The target is a nuclease, and the site considered here is largely hydrophobic. One part is a helix carrying V61, I65, F66 and F69, with F71 in the loop beyond it. The other is a set of strands presenting L20, L22, L36, L38, I43 and F45, bordered by loops that hold F24, S26, G28 and F29. Such a surface rewards greasy side chains, but only if their shapes fit between bulky aromatic rings. Its few polar features, among them K23, K42, R68 and the exposed backbone of the loops, must be matched or left undisturbed. The binder was a small helical protein of 92 residues. The structures and binding effects reported below, though plausible, are computed predictions and have not been measured.

Target sequence: MDEKQLEKKFREQVKKRGGLALKFVSPGFRGVPDRLVLTLGKIHFVELKAPGKKPSPIQLVAHQIFARFGFPVWIVDSPESLNTFLDQL

Starting binder sequence: DIYEKIKKEAAKKDNIKDKLLAILKVALENLEKDKKLSKEVKKEAKKLKKNAKKKSKKLGKGSISEEEAEFVKDIIRDIMHGAKLYFLAAKQ

Co-folded model of the target and the binder:
């Protein structure tokens, strides 16, 4: 499964579970997770990666700041990690 | 210190709107008091806090509209931008 297929499945499966997957962009903050998932009463941050790709050092620093403020970042880079994320929604 | 205060205030709230507003309030108040930040950043933090309070009454009553989702995105973006600035200032 390539990144485009993974992204499409991610959006569709979040919507099926009553959520809303949004692109997240912060021009003044490099490395922020690229997706925000809203469900009723919860917020999740997700970094979508192509299979075989890992977060960059700048992304890892940003993810640590997010986690310290109570927003842990999920890495979704495979059908398996996608299912793990979806199961905790 | 500030991270624990944020976690405590957010934990007191039952819904996403109130959690976000609590996080925003603490983060922006600390940014407003930070002597290393420019007047422009402090002015924006104050404006965002005022706007968030005004809109908070609409977000807690059921499903989120697309306009409310964009507002939630803006609040989170501002919180995390403030967190980055606070984190960098704390490292100095």
């Amino acid at each position: 499964m390539d990144e485009k297929q993974l992204e499409k499945k991610f959006r569709e499966q979040v919507k099926k579970r009553g959520g809303l997957a949004l692109k997240f962009v912060s021009p003044g903050f490099r490395g922020v997770p690229d997706r925000l998932v809203l469900t009723l009463g919860k917020i999740h941050f997700v970094e979508l990666k192509a299979p075989g790709k890992k977060p960059s050092p700048i992304q890892l620093v940003a993810h640590q700041i997010f986690a310290r403020f109570g927003f842990p970042v999920w890495i979704v880079d495979s059908p398996e990690s996608l299912n793990t994320f979806l199961d905790q929604l | 210190d500030i991270y624990e205060k944020i976690k405590k205030e957010a934990a007191k709230k039952d819904n996403i709107k109130d959690k976000l507003l609590a996080i925003l309030k603490v983060a922006l108040e600390n940014l407003e008091k930070d002597k290393k930040l420019s007047k422009e950043v402090k002015k924006e933090a104050k404006k965002l806090k005022k706007n968030a309070k005004k809109k908070s009454k609409k977000l807690g009553k059921g499903s989120i509209s697309e306009e409310e989702a964009e507002f939630v995105k803006d609040i989170i973006r501002d919180i995390m931008h403030g967190a980055k600035l606070y984190f960098l200032a704390a490292k100095q």

### Step 1: L31A

Following the substitution L31A, binding to the target was predicted to be reduced, and the starting design remained the current lead. Residue 31 lies in helix 2 of the binder. Neither the leucine nor the alanine version gave a reliably modelled complex, so no contact at this position could be compared. The cause of the decline was therefore left open.

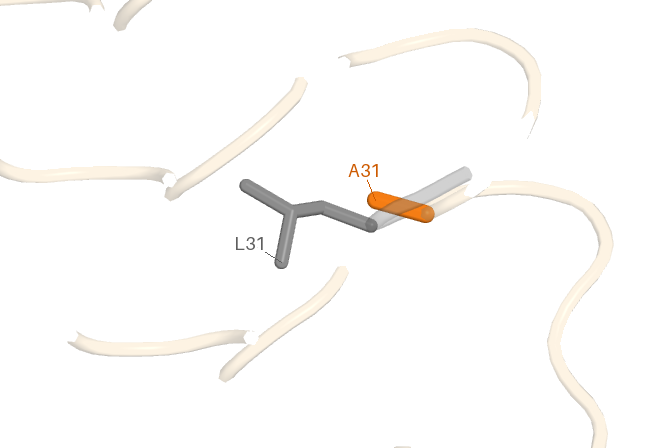
Close-up of L31A, with the old side chain in gray (old binder laid onto the new pose), the new one in orange and the target in blue; no target residue is close enough to be drawn. The close-ups each come from a single predicted structure, whose polar contacts are dashed; the discussion ignores those that don't recur across predictions.

### Step 2: F71L

The binder bearing F71L was predicted to outperform the current lead by a wide margin, and it became the new lead. The substitution replaced an aromatic ring in the binder's helix 4 with a smaller, aliphatic side chain. The starting complex had no dependable pose, whereas the new one did, yet L71 itself made no lasting contact with the target. The contacts thus do not explain the gain; an effect within the binder is possible but was not shown.

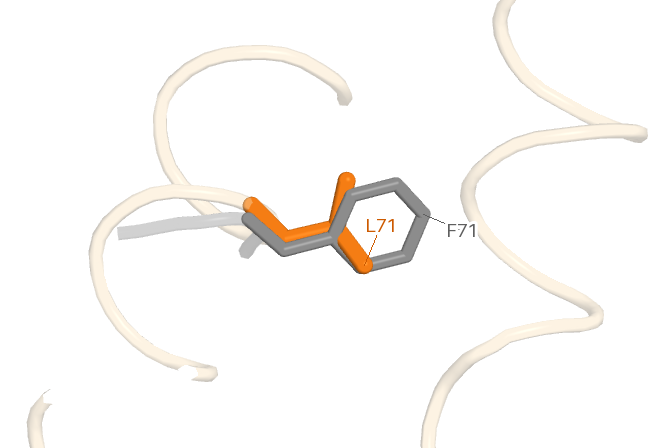
Close-up of F71L in helix 4 of the binder; no target residue is close enough to be drawn.

### Step 3: I16P

In silico, the I16P variant's affinity declined greatly relative to the current lead, which was retained. In helix 2, I16 had rested against the target's L38, G41, K42 and I43; P16 kept only G41. Elsewhere, the binder's L20 lost F71, I64 lost L38 and A69 lost L22, while I2 gained F69 and I76 gained I43. Proline is smaller than isoleucine, and it probably covered too little of this hydrophobic patch.

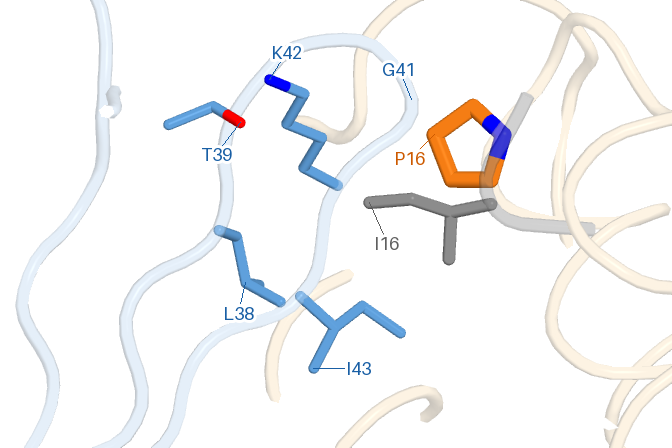
Close-up of I16P, with the target's L38, T39, G41, K42 and I43.

### Step 4: M80A

Computed scoring of M80A against the target placed it far below the current lead, which was kept. M80, in helix 4, had been surrounded by the target's F29, I65, F66, F69 and F71. A80 still met F29 and F66 but lost the others, and the binder's A69 also came away from L22. The likely reason is size: a methyl group cannot fill the space that methionine occupied among these large side chains.

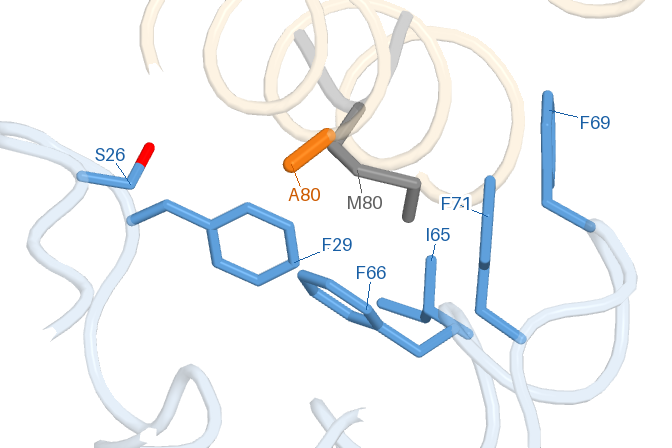
Close-up of M80A, with the target's S26, F29, I65, F66, F69 and F71.

### Step 5: I23L

Following I23L, binding to the target was predicted to be essentially unaltered, and the current lead was not replaced. Both the old isoleucine and the new leucine, in helix 2, lay against the target's F71. Some neighboring contacts disappeared: the binder's L20 and I76 no longer met F71, and Y86 no longer met F69. Isoleucine and leucine are equal in size and similarly hydrophobic, which may be why the exchange had so little net effect.

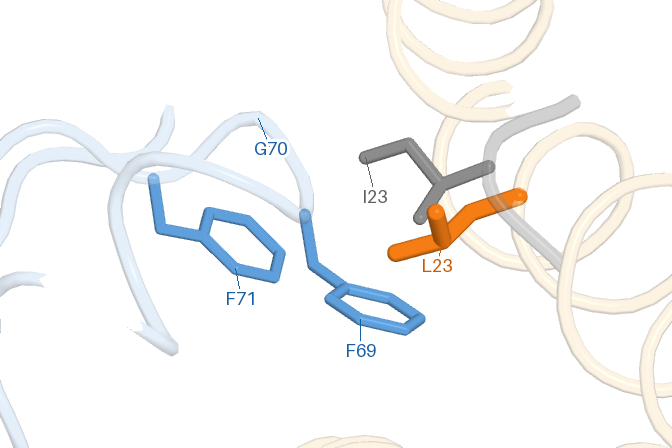
Close-up of I23L, with the target's F69, G70 and F71.

### Step 6: K13E and A27G

The binder bearing K13E and A27G was predicted to outperform the current lead, and both substitutions were carried forward. Residue 13, in a loop, had no lasting target contact as either lysine or glutamate. In helix 2, A27 had touched the target's F69, and G27 only grazed it; the binder's Y86 also lost F69. With contact reduced rather than increased, the interface does not explain the improvement, nor can it be credited to either substitution alone.

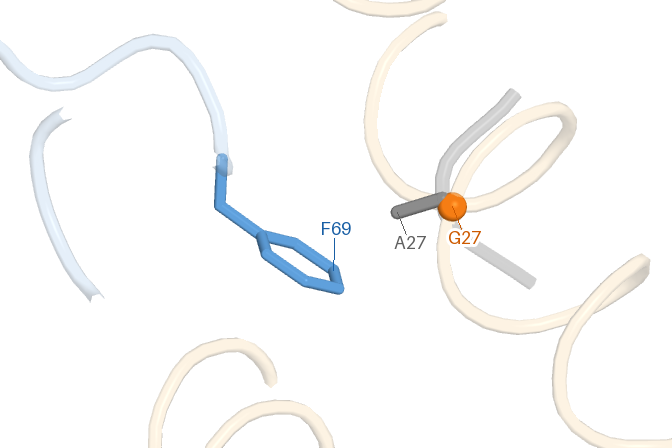
Close-up of A27G, with the target's F69.

### Step 7: Y3K, I23K, M80Q and A83P

In silico, the affinity of the variant with Y3K, I23K, M80Q and A83P declined greatly relative to the current lead, which stayed in place. In that lead, Y3 lay against the target's R68 and F69, I23 against F71, A83 against F69, and M80 among F29, I65, F66, F69 and F71. The new variant had no reliable modelled pose. Placing charged and polar side chains against aromatic residues probably contributed, but the separate effects cannot be told apart.

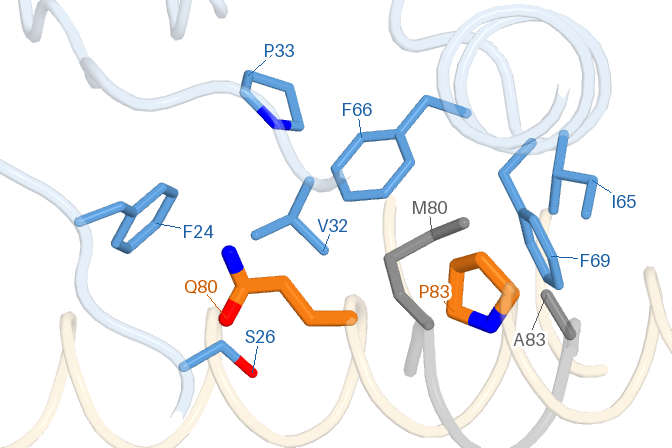
Close-up of M80Q and A83P, with the target's F24, S26, V32, P33, I65, F66 and F69.

### Step 8: S63Y and A69F

Computed scoring of S63Y with A69F placed the variant below the current lead, which was retained. Loop residue 63 grazed the target's L40 both before and after. In helix 4, the binder's A69 had met L22, and its replacement, F69, spread over L20, L22 and L38. Meanwhile I16 and V72 lost L38, K19 lost G41, and F87 gained Q64. The bulk of the new ring may have displaced these neighbors, although the pair was not tested separately.

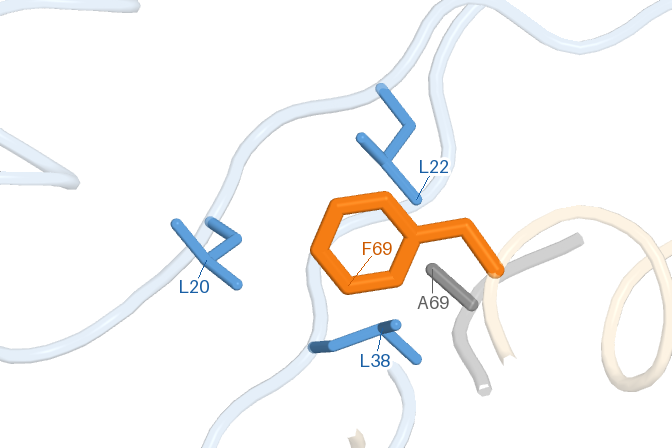
Close-up of A69F, with the target's L20, L22 and L38.

### Step 9: M80F

Following M80F, binding to the target was predicted to be greatly reduced, and the current lead was unchanged. F80 met the same target residues as M80 had: F29, I65, F66, F69 and F71. Around it, however, the binder's L20 and I76 lost F71, while K7 gained G70. A rigid aromatic ring probably fits this pocket less well than methionine's slender, flexible chain, even where the list of neighbors is the same.

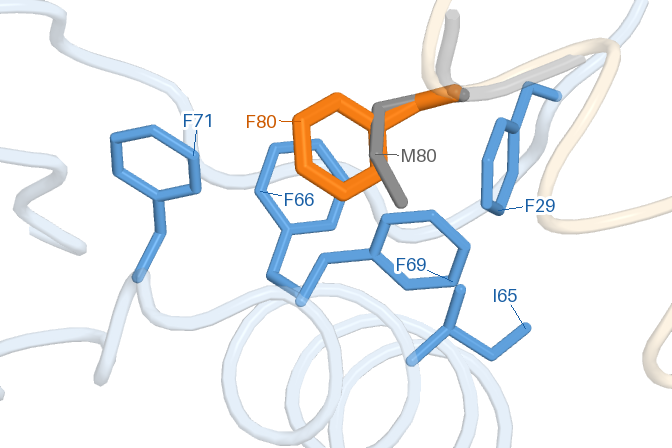
Close-up of M80F, with the target's F29, I65, F66, F69 and F71.

### Step 10: I2F and F87Y

The binder bearing I2F and F87Y was predicted to outperform the current lead, and it became the new lead. In helix 1, I2 had made no lasting target contact, whereas F2 lay against the target's F69. In helix 4, F87 had met I65, and Y87 met both V61 and I65. The binder's H81 lost G28. Wider aromatic coverage of this hydrophobic helix is a plausible reason for the gain, but the two substitutions were not separated.

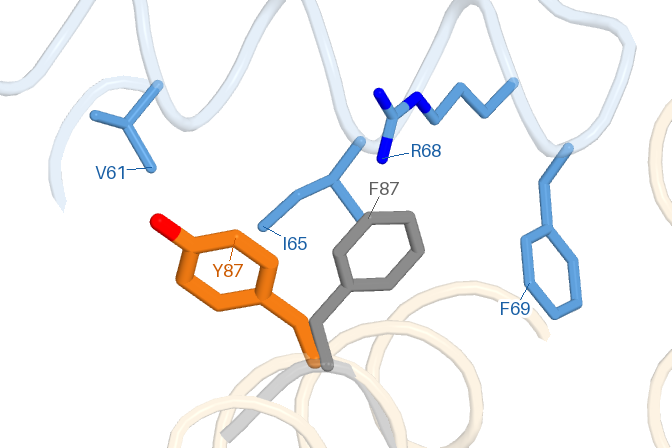
Close-up of F87Y, with the target's V61, I65, R68 and F69.

### Step 11: K7R, L20Q, L31M and S65V

In silico, the affinity of the variant with K7R, L20Q, L31M and S65V declined greatly relative to the current lead, which was kept. L20, in helix 2, had lain against the target's I43 and F71; Q20 retained only I43. Glancing contacts from K7 to A67, R68 and G70, from L31 to F69 and from S65 to L20 were lost. I16 also left L38 and I43, and I76 exchanged F71 for I43. New contacts joined L24 to F71 and E66 to L20. The polar amide of Q20 probably suited its greasy surroundings poorly, but the decline belongs to the whole set.

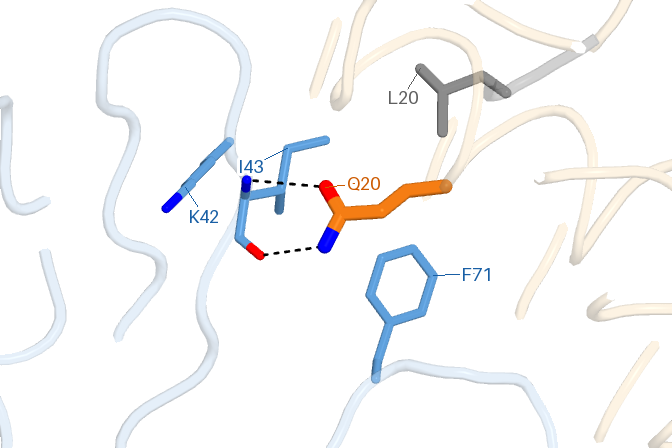
Close-up of L20Q (old binder laid onto the new pose), with the target's K42, I43 and F71.

### Step 12: L31A, A45I, S56A and K84Y

Computed scoring of L31A, A45I, S56A and K84Y together placed the variant above the current lead, and all four were carried forward. In helix 4, the side chain of K84 had hydrogen-bonded to the backbone of the target's G28 and lain along F29. Y84 gave up that bond but covered F29 and I65. In helix 2, L31 had grazed F69 and A31 did not, while L28 gained F69. Residues 45 and 56, in helix 3, had no lasting target contact in either version. The tyrosine's aromatic ring may have suited the hydrophobic surface better, though the gain cannot be assigned to it alone.

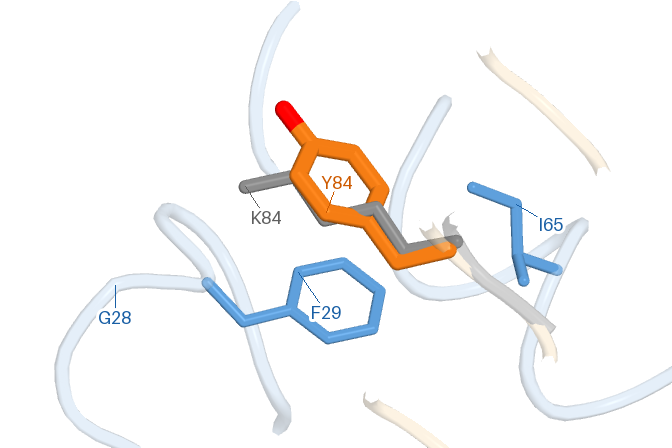
Close-up of K84Y, with the target's G28, F29 and I65.

### Step 13: S63E and Y84F

Following S63E and Y84F, binding to the target was predicted to be greatly reduced, and the current lead was retained. E63 still grazed the target's L40 and now G18 as well. F84 met A62 and F66 in addition to the F29 and I65 that Y84 had covered. The binder's I79 gained F71 and H81 gained F29, but L28 lost F69 and M80 lost F29. Broader contact at residue 84 clearly does not explain the drop; the contacts lost nearby may have contributed.

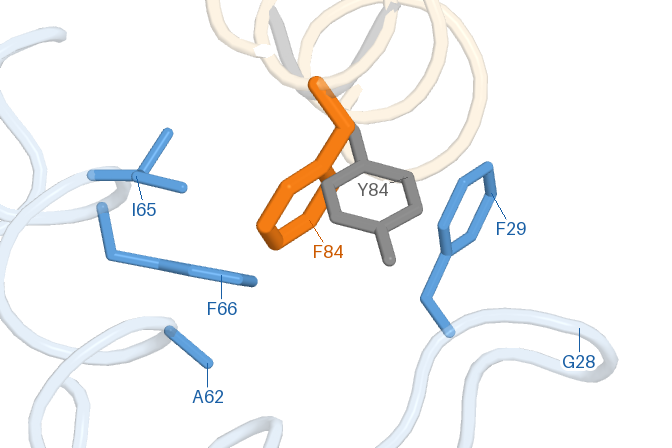
Close-up of Y84F, with the target's G28, F29, A62, I65 and F66.

### Step 14: K73E

The binder bearing K73E was predicted to perform much like the current lead, which was therefore not replaced. In helix 4, K73 had lain against the target's L22 and F24, and its side chain had hydrogen-bonded to the backbone of K23. E73 kept only F24. The binder's R77 also lost F24, and Y84 lost I65. An acidic group near the basic K23 may have offset these losses, but no direct contact between the two was seen.

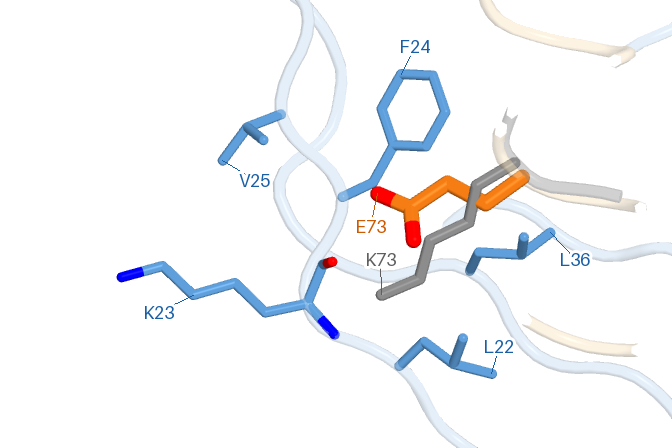
Close-up of K73E, with the target's L22, K23, F24, V25 and L36.

### Step 15: I16V and I23V

In silico, the affinity of the variant with I16V and I23V was about on par with the current lead, which stayed in place. In helix 2, I16 had met the target's L38, G41, K42 and I43; V16 kept G41 and I43. I23 had met F69 and F71, and V23 kept F71. The binder's I76 also lost F71. Valine is only slightly smaller than isoleucine and equally nonpolar in character, so the pair probably preserved enough of the hydrophobic contact.

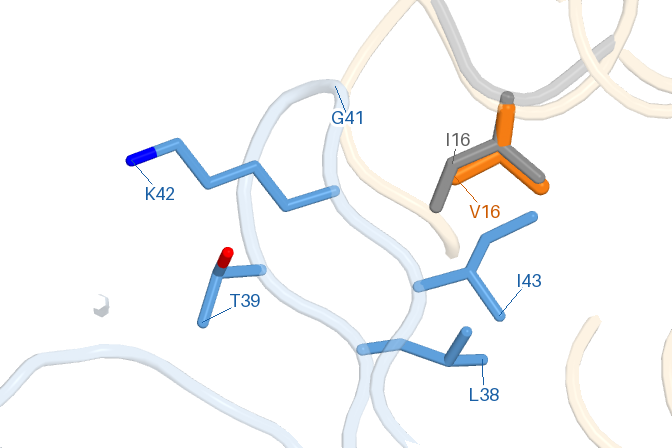
Close-up of I16V, with the target's L38, T39, G41, K42 and I43.

### Step 16: R77V and Y84V

Computed scoring of R77V with Y84V placed the variant far below the current lead, which was kept. In helix 4, R77 had lain along the target's F24 and S26, its side chain hydrogen-bonding to the backbone of V25; V77 kept only F24. V84 still met F29 and I65. H81 gained side-chain hydrogen bonds to S26 and to the backbone of P27, but K73 lost L22 and its bond to the backbone of K23, and Y87 lost V61. Valine's side chain cannot form hydrogen bonds, a likely part of the cost, though the pair was not separated.

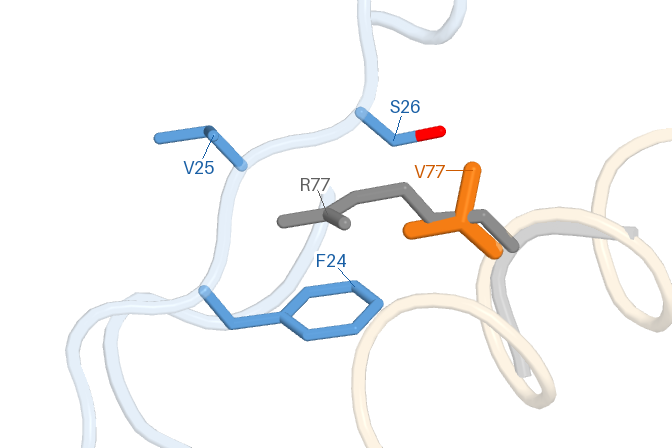
Close-up of R77V, with the target's F24, V25 and S26.

### Step 17: L24A and D34S

Following L24A and D34S, binding to the target was predicted to be reduced, and the current lead was unchanged. Residue 24 lies in helix 2 and residue 34 in a loop. Neither had a lasting target contact before or after, and no other contact changed. The interface therefore offers no explanation for the decline.

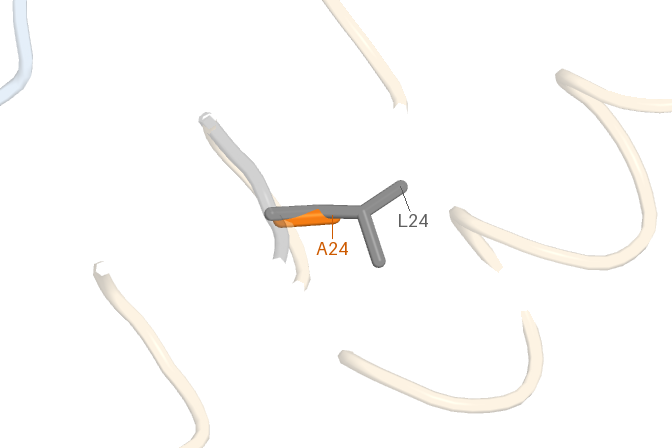
Close-up of L24A in helix 2 of the binder; no target residue is close enough to be drawn.

### Step 18: A31L, D74N, Y84K and Y87L

The binder bearing A31L, D74N, Y84K and Y87L was predicted to underperform the current lead, which was retained. L31 gained the target's F69, and residue 74 had no lasting contact in either form. The side chain of K84 hydrogen-bonded to the backbone of G28 and kept F29, but I65 was lost. L87 kept I65 and lost V61. Elsewhere, F2 and L28 left F69, while I79 gained F71. Reduced aromatic coverage probably mattered, although the four substitutions cannot be judged individually.

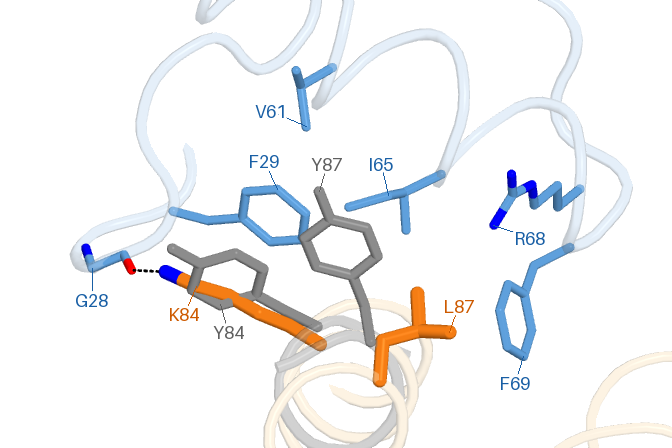
Close-up of Y84K and Y87L, with the target's G28, F29, V61, I65, R68 and F69.

### Step 19: K25D and G27A

In silico, the affinity of the variant with K25D and G27A declined greatly relative to the current lead, which was kept. Residue 25, in helix 2, had no lasting target contact as lysine or aspartate. G27 had only grazed the target's F69, and A27 met it more fully; however, L28 lost F69, while I79 gained F71. The extra methyl group may have crowded this tight spot, but the charge reversal at residue 25 could also have contributed.

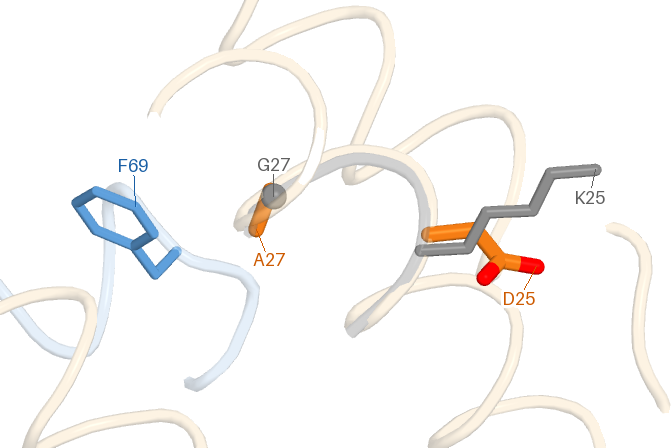
Close-up of G27A and K25D, with the target's F69.

### The final design and what the site favors

The best design overall was the one reached at step 12, predicted to bind far better than the starting binder. It combined F71L, K13E, A27G, I2F, F87Y, L31A, A45I, S56A and K84Y.

Final binder sequence: DFYEKIKKEAAKEDNIKDKLLAILKVGLENAEKDKKLSKEVKKEIKKLKKNAKKKAKKLGKGSISEEEAELVKDIIRDIMHGAYLYYLAAKQ

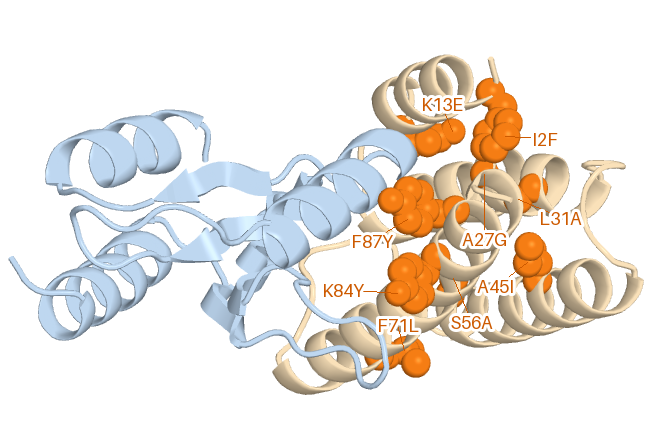
The whole final complex, with the target in pale blue, the binder in pale orange and the side chains that differ from the start as orange spheres.

The predictions favor a binder whose helices 2 and 4 carry most of the interface, with helix 1 adding cover over the target's F69. The clearest demand is at residue 80, which sits among F29, I65, F66, F69 and F71. Methionine was preferred there; alanine and phenylalanine each fared far worse alone, and glutamine failed as part of a set.

Residues 16, 20 and 23 face the target's L38, I43, F69 and F71 and call for aliphatic side chains. Leucine at 23 was tolerated, as were valines at 16 and 23 together, but proline at 16 was not. Sets that placed glutamine at 20 or lysine at 23 did poorly.

Around V61, I65 and F29, tyrosines at 84 and 87 are favored, with phenylalanine at 2 reaching F69. This advice is less certain, because each arrived with other substitutions. At the polar edge, R77 appears worth keeping for its bond to the backbone of V25, whereas residue 73 accepted either charge.

Small residues seem best at 27 and 69, where sets containing bulkier ones lost ground. Residue 31 remains unsettled: alanine lowered the prediction in the starting design yet belonged to a set that raised it later. The predictions advise against polar groups facing the aromatic cluster, and against added bulk that displaces neighboring contacts. They also show that more contact at one residue does not guarantee stronger predicted binding.